# Fitting a nanobody to a strand and its flanking helices on an eL8-family protein

This site asks for several kinds of chemistry at once. A β-strand offers backbone groups for hydrogen bonding, while the helices and loops around it mix greasy side chains with charged ones. A binder has to cover the nonpolar surface without leaving polar groups stripped of water and unpaired. The target is a ribosomal protein eL8/eL30/eS12/Gadd45 domain-containing protein from Tubulinosematidae, and the binder is a 121-residue nanobody.

Target sequence: MSEEQSSLNLALSQVFSVAKGHNQLVVGFRQVASILQREKPKFVCIAKDMESQANSILLALCKKSEIPVIYIETRKELASLAGKGGKIGVIALKDFVFATTGRSFISNLLKDMTLSNQ

Starting nanobody: QVQLVESGGGLVQAGGSLRLSCAASGFTSRILFAAWYRQAPGKEREWVAAIRMENGTTRYADSVKGRFTISRDNAKNTVYLQMNSLKPEDTAVYYCNVLVKRNSWTLSLYWGQGTQVTVSA

Co-folded model of the target and the binder:
């Protein structure tokens, strides 16, 4: 629906749901840090209340590989976006899988990031 | 650190108007998008309106079109929601939500703490 394209939260929830159903969602510090050294995920979400040293490591890995980072306020909120209970400090999206309105919103947003600086 | 403070909520009679403000402080980068959400008791948080800060393009939920206007003041790092022709069903806590470009590869989503709007019949 058109309202999903007006909200990052709705777009993230949609693309996370699709990616999770196709094993394209990577969850947790160790797993995300590992794939950042071997693969190029589409983007990484980091919770702001993640331990600061873990955040610094992830940020450095993302910067090295030019992977976009989206900060979310809390681990509880990030888990909720992925349709999970509890707390999640970091999620990487490996692939969008399908064309969705959420994918379009996020892809355009990420393009605007790089174009305005390049 | 970016902090968001909503203000302008209160009690108003149906048919009345309120203007909500969301002031961002500690800003080190450009706000790309701003949005208002609301949450009534016992309901899920719902999107109300959004604005693209660069060009002022706005979008509205069908339930508020023609009654609410989102606007911005880039010089004050402030986003507004003008709410006219208020109805009891507009009663909710209103949250501002901003997306900030921190640098060339990082974005950050921020939520305000909310301001109560109560519309009496």
């Amino acid at each position: 629906m058109s309202e999903e394209q007006s909200s990052l939260n709705l777009a993230l929830s949609q693309v996370f749901s699709v990616a999770k159903g196709h094993n394209q969602l990577v969850v947790g510090f160790r797993q995300v840090a590992s794939i950042l050294q071997r693969e190029k995920p589409k983007f990484v979400c980091i919770a702001k209340d993640m331990e600061s040293q873990a955040n610094s490591i992830l940020l450095a890995l993302c910067k090295k590989s030019e992977i976009p980072v989206i900060y979310i306020e809390t681990r509880k909120e990030l888990a909720s976006l992925a349709g999970k209970g509890g707390k999640i400090g970091v999620i990487a999206l490996k692939d969008f899988v399908f064309a969705t309105t959420g994918r379009s919103f996020i892809s355009n947003l990420l393009k605007d990031m790089t174009l305005s600086n390049q | 650190q970016v902090q968001l403070v909503e203000s302008g909520g209160g009690l108003v009679q149906a048919g009345g108007s309120l203007r909500l403000s969301c002031a961002a402080s500690g800003f080190t980068s450009r706000i790309l998008f701003a949005a208002w959400y609301r949450q009534a008791p016992g309901k899920e948080r719902e999107w109300v309106a959004a604005i693209r800060m660069e060009n002022g393009t706005t979008r509205y939920a069908d339930s508020v079109k023609g009654r609410f206007t989102i606007s911005r003041d880039n010089a004050k790092n402030t986003v507004y929601l003008q709410m006219n022709s208020l109805k009891p069903e507009d009663t909710a806590v209103y949250y501002c939500n901003v997306l900030v470009k921190r640098n060339s590869w990082t974005l950050s989503l921020y939520w305000g703490q909310g301001t109560q709007v109560t519309v009496s019949a």

All structures and outcomes here are model predictions, not experimental findings. Numbering runs sequentially along each chain and follows no antibody scheme. Target residues are identified as such; all others belong to the nanobody.

At the start, CDR3 residues W105, L107 and L109 pair backbone to backbone with target V69 and Y71. R52 in CDR2 forms a salt bridge with target D112, and framework residues touch target S6, S7 and E77. Each mutant is made from and compared with the current lead, initially this design.

## 1. R59→L, L107→K and Y110→T

R59 in CDR2 rests on target S6. In CDR3, L107 lies against target I70, L109 and M113, and Y110 against target K48. With all three changed, predicted affinity decreases.

K107 preserves the strand pairing, but its side chain keeps only target M113. L59 makes glancing contact, T110 hydrogen-bonds to target K48, and the R52 salt bridge disappears. A charge in nonpolar surroundings is a plausible cost, though the mutations cannot be separated.

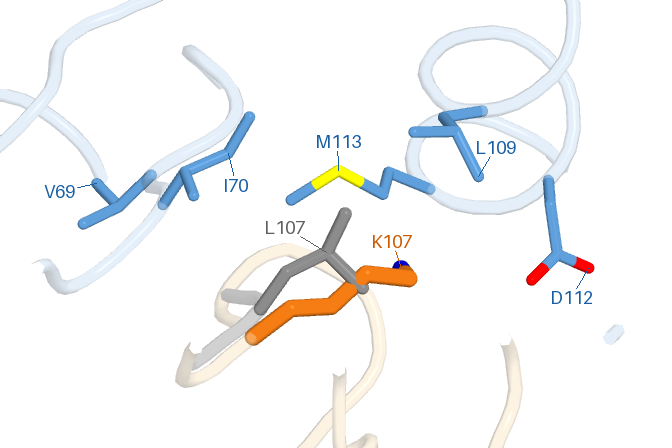
L107→K near target V69, I70, L109, D112 and M113, with the old side chain gray, the new one orange and target residues blue. These views use one predicted model apiece and draw its polar contacts as dashes; the text follows the consensus of the predictions, so the two can differ.

## 2. T106→V

T106, within the paired stretch of CDR3, leans on target V69. Predicted binding is improved, and this mutant becomes the current lead.

Valine touches both target V69 and Y71. It has threonine's branched shape with a methyl in place of the hydroxyl, which probably suits these largely nonpolar neighbours better.

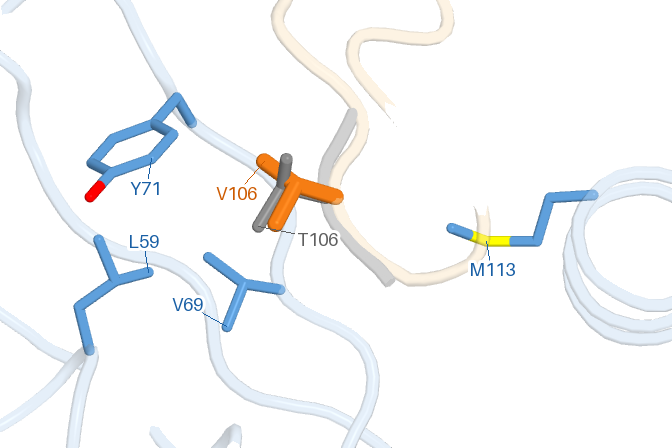
T106→V with target L59, V69, Y71 and M113.

## 3. L32→M, F33→V and L109→Y

In the current lead's CDR1, L32 grazes target L109 and F33 sits on target F105. The nanobody's own L109 fits against target L8 and I72. By the model, this mutant is less likely to bind.

Yet M32 reaches target D112 and M113, V33 keeps its partner, and Y109 adds hydrogen bonds to target N9. The contacts do not explain the decline.

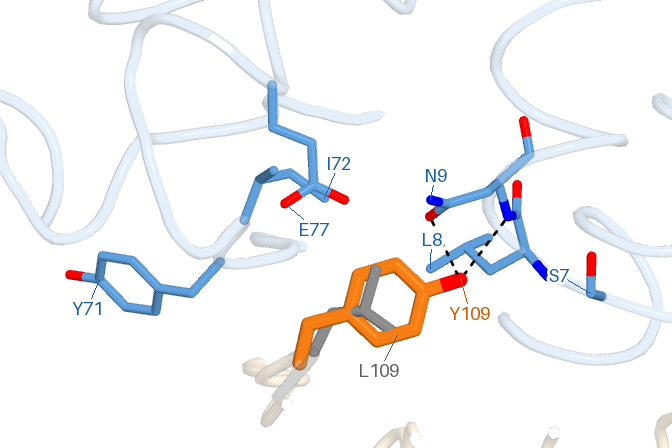
L109→Y among target L8, N9, Y71 and I72.

## 4. F33→Y

This mutation adds a hydroxyl to the CDR1 ring that touches target F105. Predicted binding is essentially unchanged, and the current lead keeps F33.

Y33 additionally touches target L109 and hydrogen-bonds to target D112. The new bond may only repay the cost of taking those polar groups out of water.

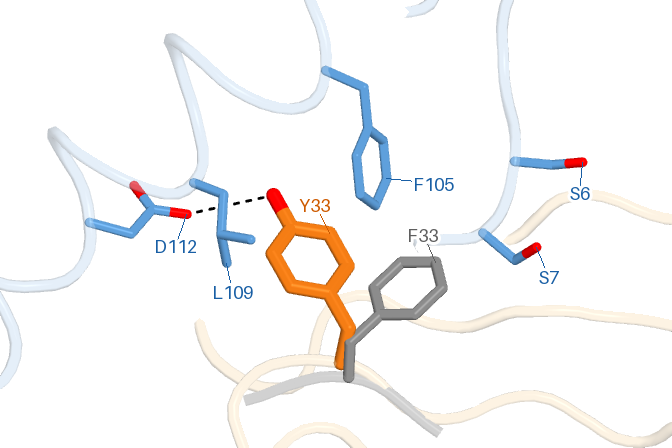
F33→Y near target F105, L109 and D112.

## 5. S108→R

S108 in CDR3 hydrogen-bonds to target K48. Arginine here is predicted to be very harmful.

R108 presses against target K48 and Y71, replacing the hydrogen bond with two positive charges close together. Repulsion and bulk probably both count. Farther off, R59 loses a salt bridge to target E4.

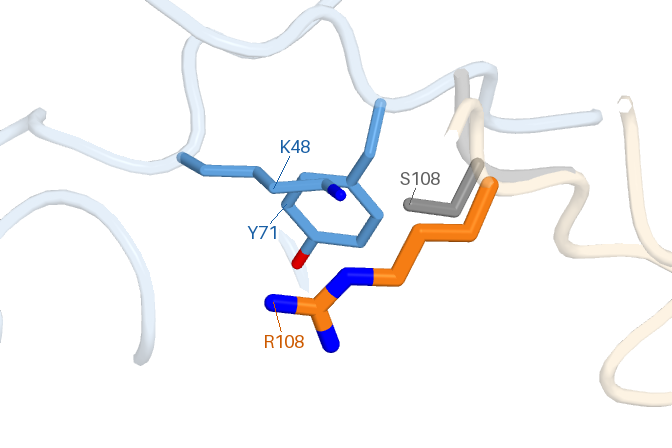
S108→R beside target K48 and Y71.

## 6. V106→I

V106 spans target V69 and Y71, and isoleucine is one carbon larger. Predicted affinity stays about level, so valine remains.

I106 contacts only target Y71. The position seems to accept either branched hydrocarbon, with no reward for extra size.

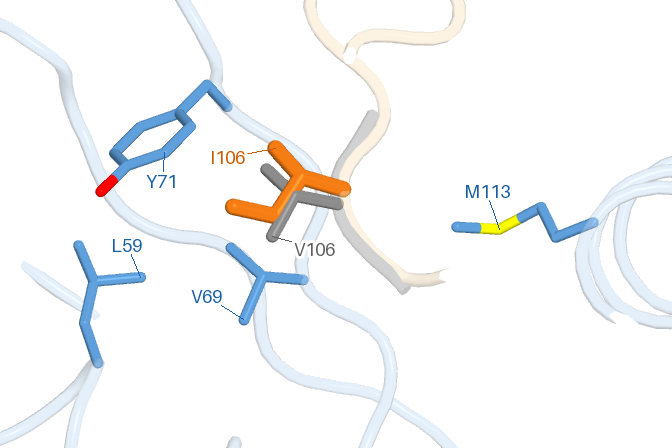
V106→I with target L59, V69, Y71 and M113.

## 7. S108→T

Threonine retains a hydroxyl like the one S108 offers target K48 and adds a methyl. Predicted binding is reduced.

T108 touches target K48 and Y71, but the hydrogen bond is gone. Branching may turn the hydroxyl away. Since arginine also gives up this bond, serine's small size and polar contact appear to matter.

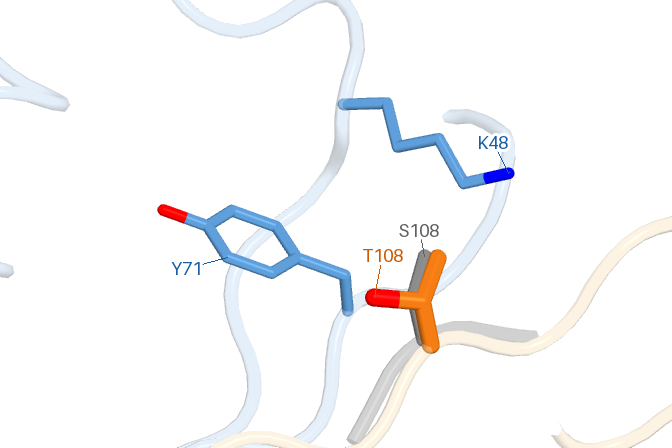
S108→T beside target K48 and Y71.

## 8. N97→S

N97, at the base of CDR3, only brushes target N9. Shortening it is predicted to be harmless, with no gain to carry forward.

S97 has no persistent target contact, and there was probably little to lose.

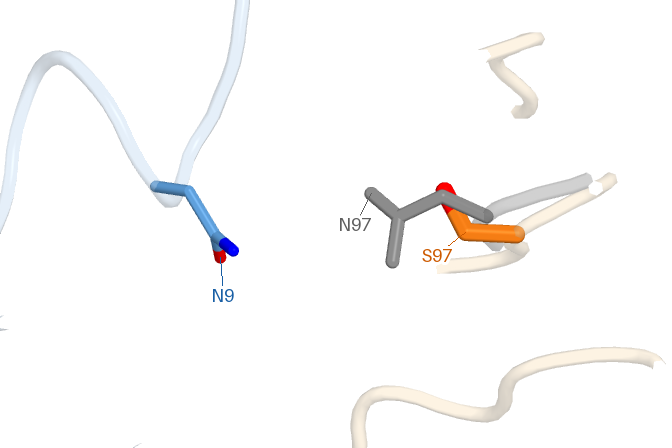
N97→S near target N9.

## 9. F33→H, W105→L and L109→D

F33 touches target F105, W105 stretches across target L59, C62, K63 and V69, and L109 covers target L8 and I72. Together the mutations decrease predicted affinity.

H33 keeps its contact, while L105 stays strand-paired but packs only against target K63 and E66. D109 loses its nonpolar contacts and its pairing with target Y71, and sits near the like charge of target E77, which W111 releases. Lost packing and repulsion are both likely contributors, in unknown shares.

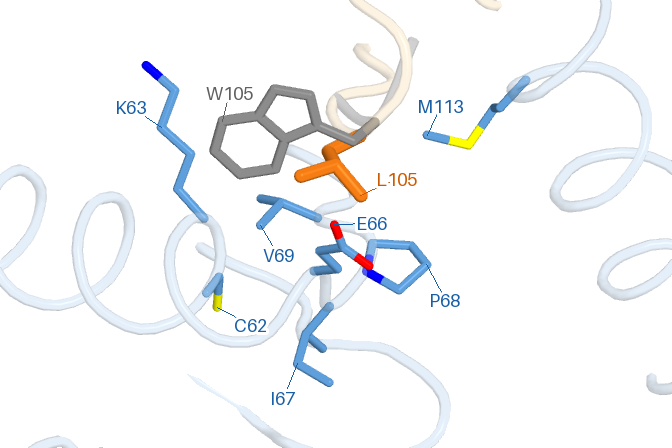
W105→L near target C62, K63, E66 and V69.

## 10. V106→E, L107→I and L109→I

All three lie along the CDR3 strand: V106 on target V69 and Y71, L107 on target I70, L109 and M113, and the nanobody's L109 on target L8 and I72. The model finds this mutant far less likely to bind.

It cannot place the nanobody reliably, so no new contacts can be read. Adding a charge and two β-branched side chains may disturb the strand's fit, but that is conjecture.

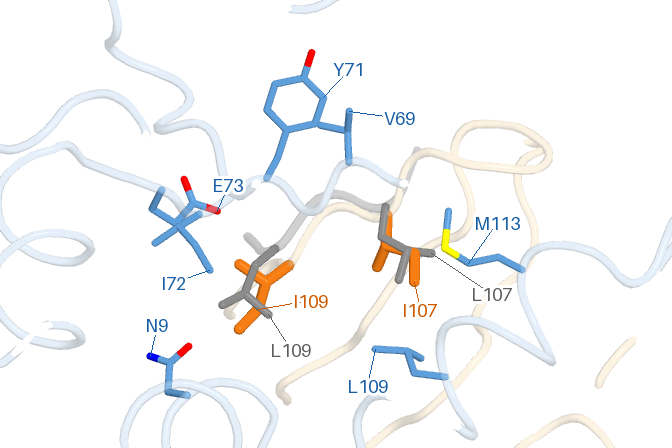
L109→I and L107→I with target V69, Y71, I72, L109 and M113.

## 11. R52→N

R52 makes the CDR2 salt bridge to target D112. Predicted binding is about the same with asparagine, and the current lead stands.

N52 finds no lasting partner, while A50 comes to rest on target S6. The salt bridge apparently contributes little net energy, as is common where water competes for the charges.

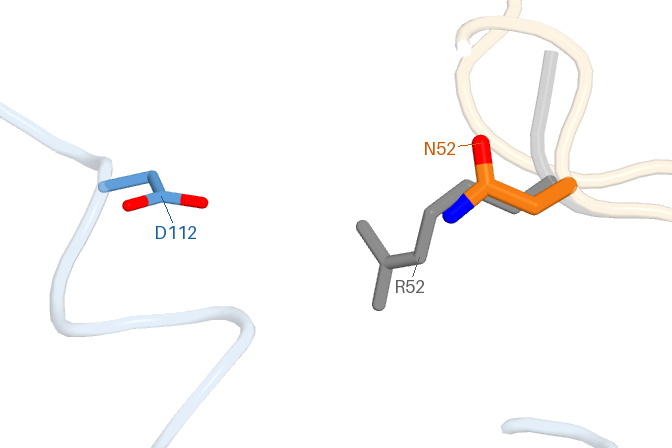
R52→N near target D112.

## 12. F33→Y, E54→S and R102→L

F33 lies on target F105, E54 in CDR2 has no stable contact, and R102 in CDR3 skims target Y71. Predicted affinity increases, and all three mutations enter the current lead.

Y33 now touches target S7, L8, F105 and L109 and hydrogen-bonds to the backbone of target L8. S54 bonds to target D112, while L102 has no regular partner. L32 settles onto target D112 and M113, and Y37 switches its hydrogen bond from target S7 to target N9. Because F33→Y alone was neutral, the gain seems to need at least one companion. Removing an acid near target D112 is an attractive explanation, but no mutant isolates it.

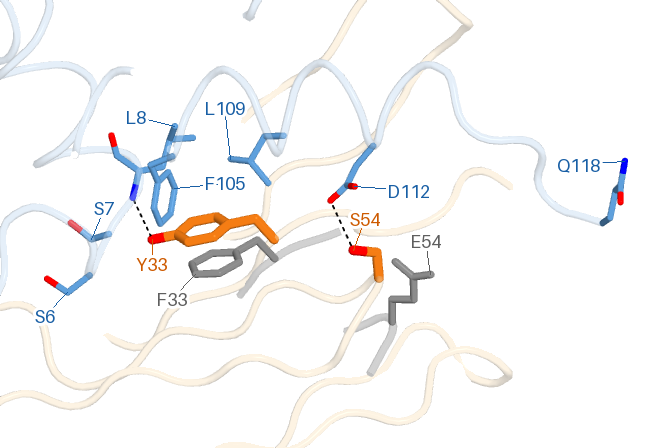
F33→Y and E54→S with target S7, L8, F105, L109 and D112.

## 13. S54→Y, K101→W and V106→I

S54 bonds to target D112, K101 in CDR3 bonds to the backbone of target M113 and L115, and V106 rests on target V69 and Y71. Predicted binding is sharply reduced.

Y54 lies against target D112 and L115, and W101 against target M113, S116 and N117, but neither keeps those hydrogen bonds. I106 retains valine's contacts and was neutral earlier, so suspicion falls on the two aromatics, which trade polar bonds for bulk.

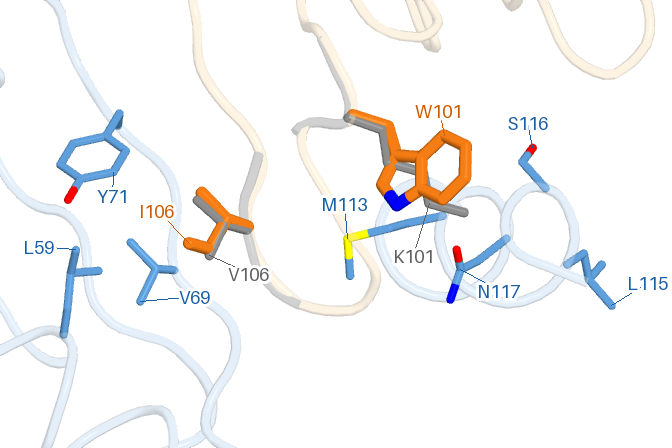
V106→I and K101→W with target V69, Y71, M113, S116 and N117.

## 14. N103→P

N103, in CDR3 just ahead of the paired strand, hardly reaches target M113. Proline is predicted to be harmful.

P103 makes no sustained contact. K101 loses its bonds to the backbone of target M113 and L115, turning to target N117 instead. Proline's restricted backbone probably reshapes the loop, so even a residue with little contact can matter.

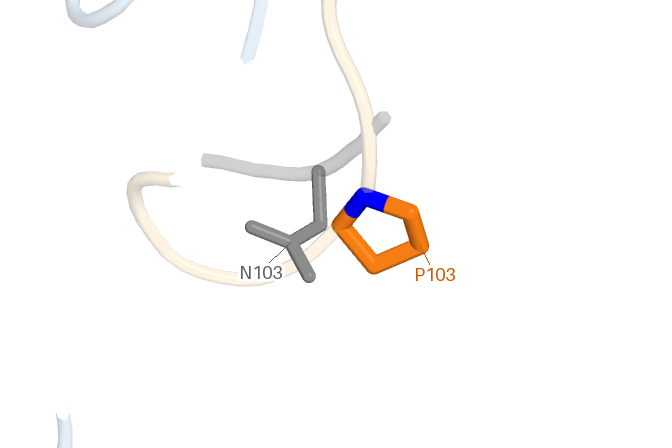
N103→P, with no target residue close enough to be drawn.

## 15. L107→Y

In the current lead, L107 pairs with target V69 and Y71 while its side chain meets target I70 and M113. Predicted affinity decreases steeply with tyrosine.

Y107 keeps the same partners, but L32, R52 and K101 lose contacts with target D112, N108 and L115, respectively. The larger ring may wedge the nanobody away from that helix and the loop after it.

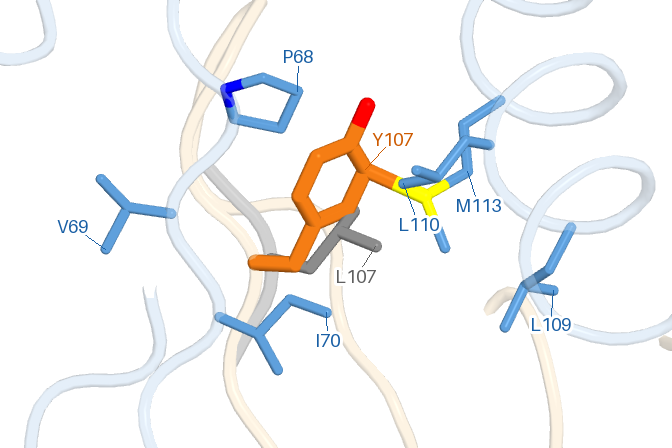
L107→Y among target V69, I70, L109, L110 and M113.

## 16. N103→F, V106→Y and L107→I

N103 grazes target M113, V106 covers target V69 and Y71, and L107 touches target I70 and M113. This combination is much less likely to bind, by the model.

F103 finds no steady partner, Y106 adds target L59, and I107 adds target L109. Meanwhile Y33 lets go of target L8, and Y37 of target N9. Altered bulk along the strand may displace these other contacts, though no single mutation can be blamed.

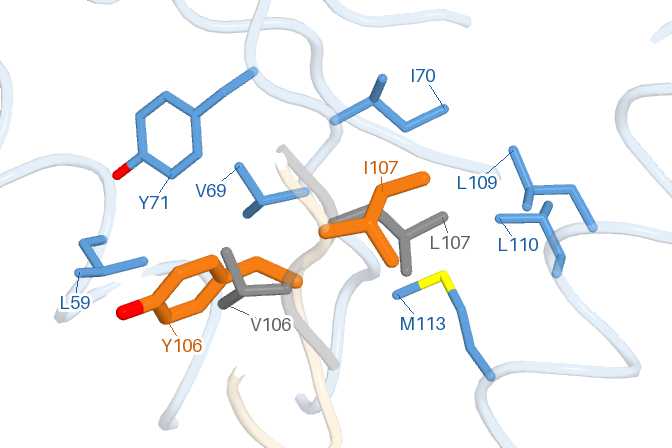
L107→I and V106→Y with target L59, V69, I70, Y71, L109 and M113.

## 17. L32→K

L32 in CDR1 lies over target D112 and M113. With lysine there, predicted binding is reduced.

K32 forms a salt bridge with target D112 but gives up leucine's packing, and neighbouring Y33 loses target L109. The charge pair seems to be worth less than the packing it replaces.

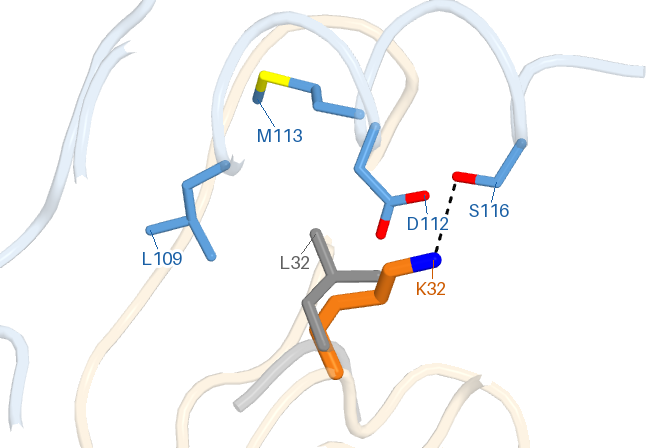
L32→K near target L109, D112, M113 and S116.

## 18. L107→A

Alanine removes most of the side chain that L107 sets against target I70 and M113. The mutation is predicted to be helpful and joins the current lead.

A107 loses that packing but keeps the backbone hydrogen bonds to target V69 and Y71. Taken with the tyrosine result, this suggests a cramped position, where a methyl lets the strands pair with less strain.

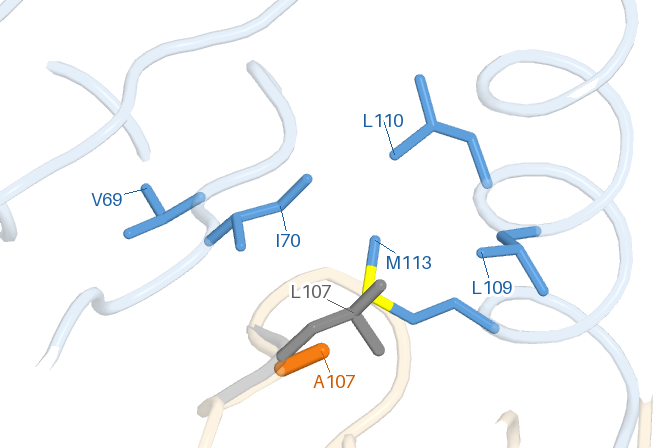
L107→A among target V69, I70, L109, L110 and M113.

## The final design and what this target wants

The best design is mutant 18, carrying F33→Y, E54→S, R102→L, T106→V and L107→A. Its predicted binding is greatly improved over the start, and its interface is modelled with confidence.

Final sequence: QVQLVESGGGLVQAGGSLRLSCAASGFTSRILYAAWYRQAPGKEREWVAAIRMSNGTTRYADSVKGRFTISRDNAKNTVYLQMNSLKPEDTAVYYCNVLVKLNSWVASLYWGQGTQVTVSA

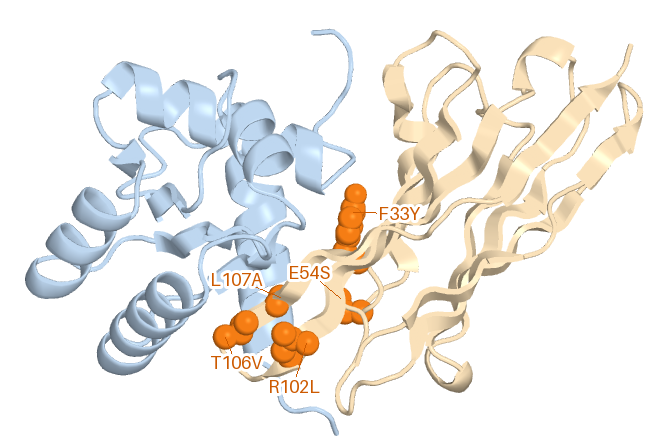
The whole final complex, with the target pale blue, the nanobody pale orange and side chains that differ from the start as orange spheres.

The predictions favor a CDR3 strand whose backbone, at positions 105, 107 and 109, pairs with target V69 and Y71. Along it they prefer a branched hydrocarbon such as valine at 106, a small alanine at 107, and serine at 108 to hydrogen-bond with target K48. W105 and L109 provide nonpolar packing at either end, although both were changed only alongside other mutations.

Around that strand, the favored design has L32 lying on target D112 and M113, Y33 bridging target L8, F105 and L109, and a small polar S54 beside target D112. K101 holds the backbone of target M113 and L115. The support for Y33, S54 and K101 comes mainly from combinations, while N97 and R52 tolerated the replacements tried.

The predictions argue against a large ring at 107, positive charge or branching at 108, proline at 103 and lysine at 32. Less certainly, they disfavor an acid at 109 near target E77 and large aromatics at 54 and 101. Extra contacts alone are a poor guide here: modelled binding is best when side chains leave room for the strand to pair and the surrounding loops to stay seated.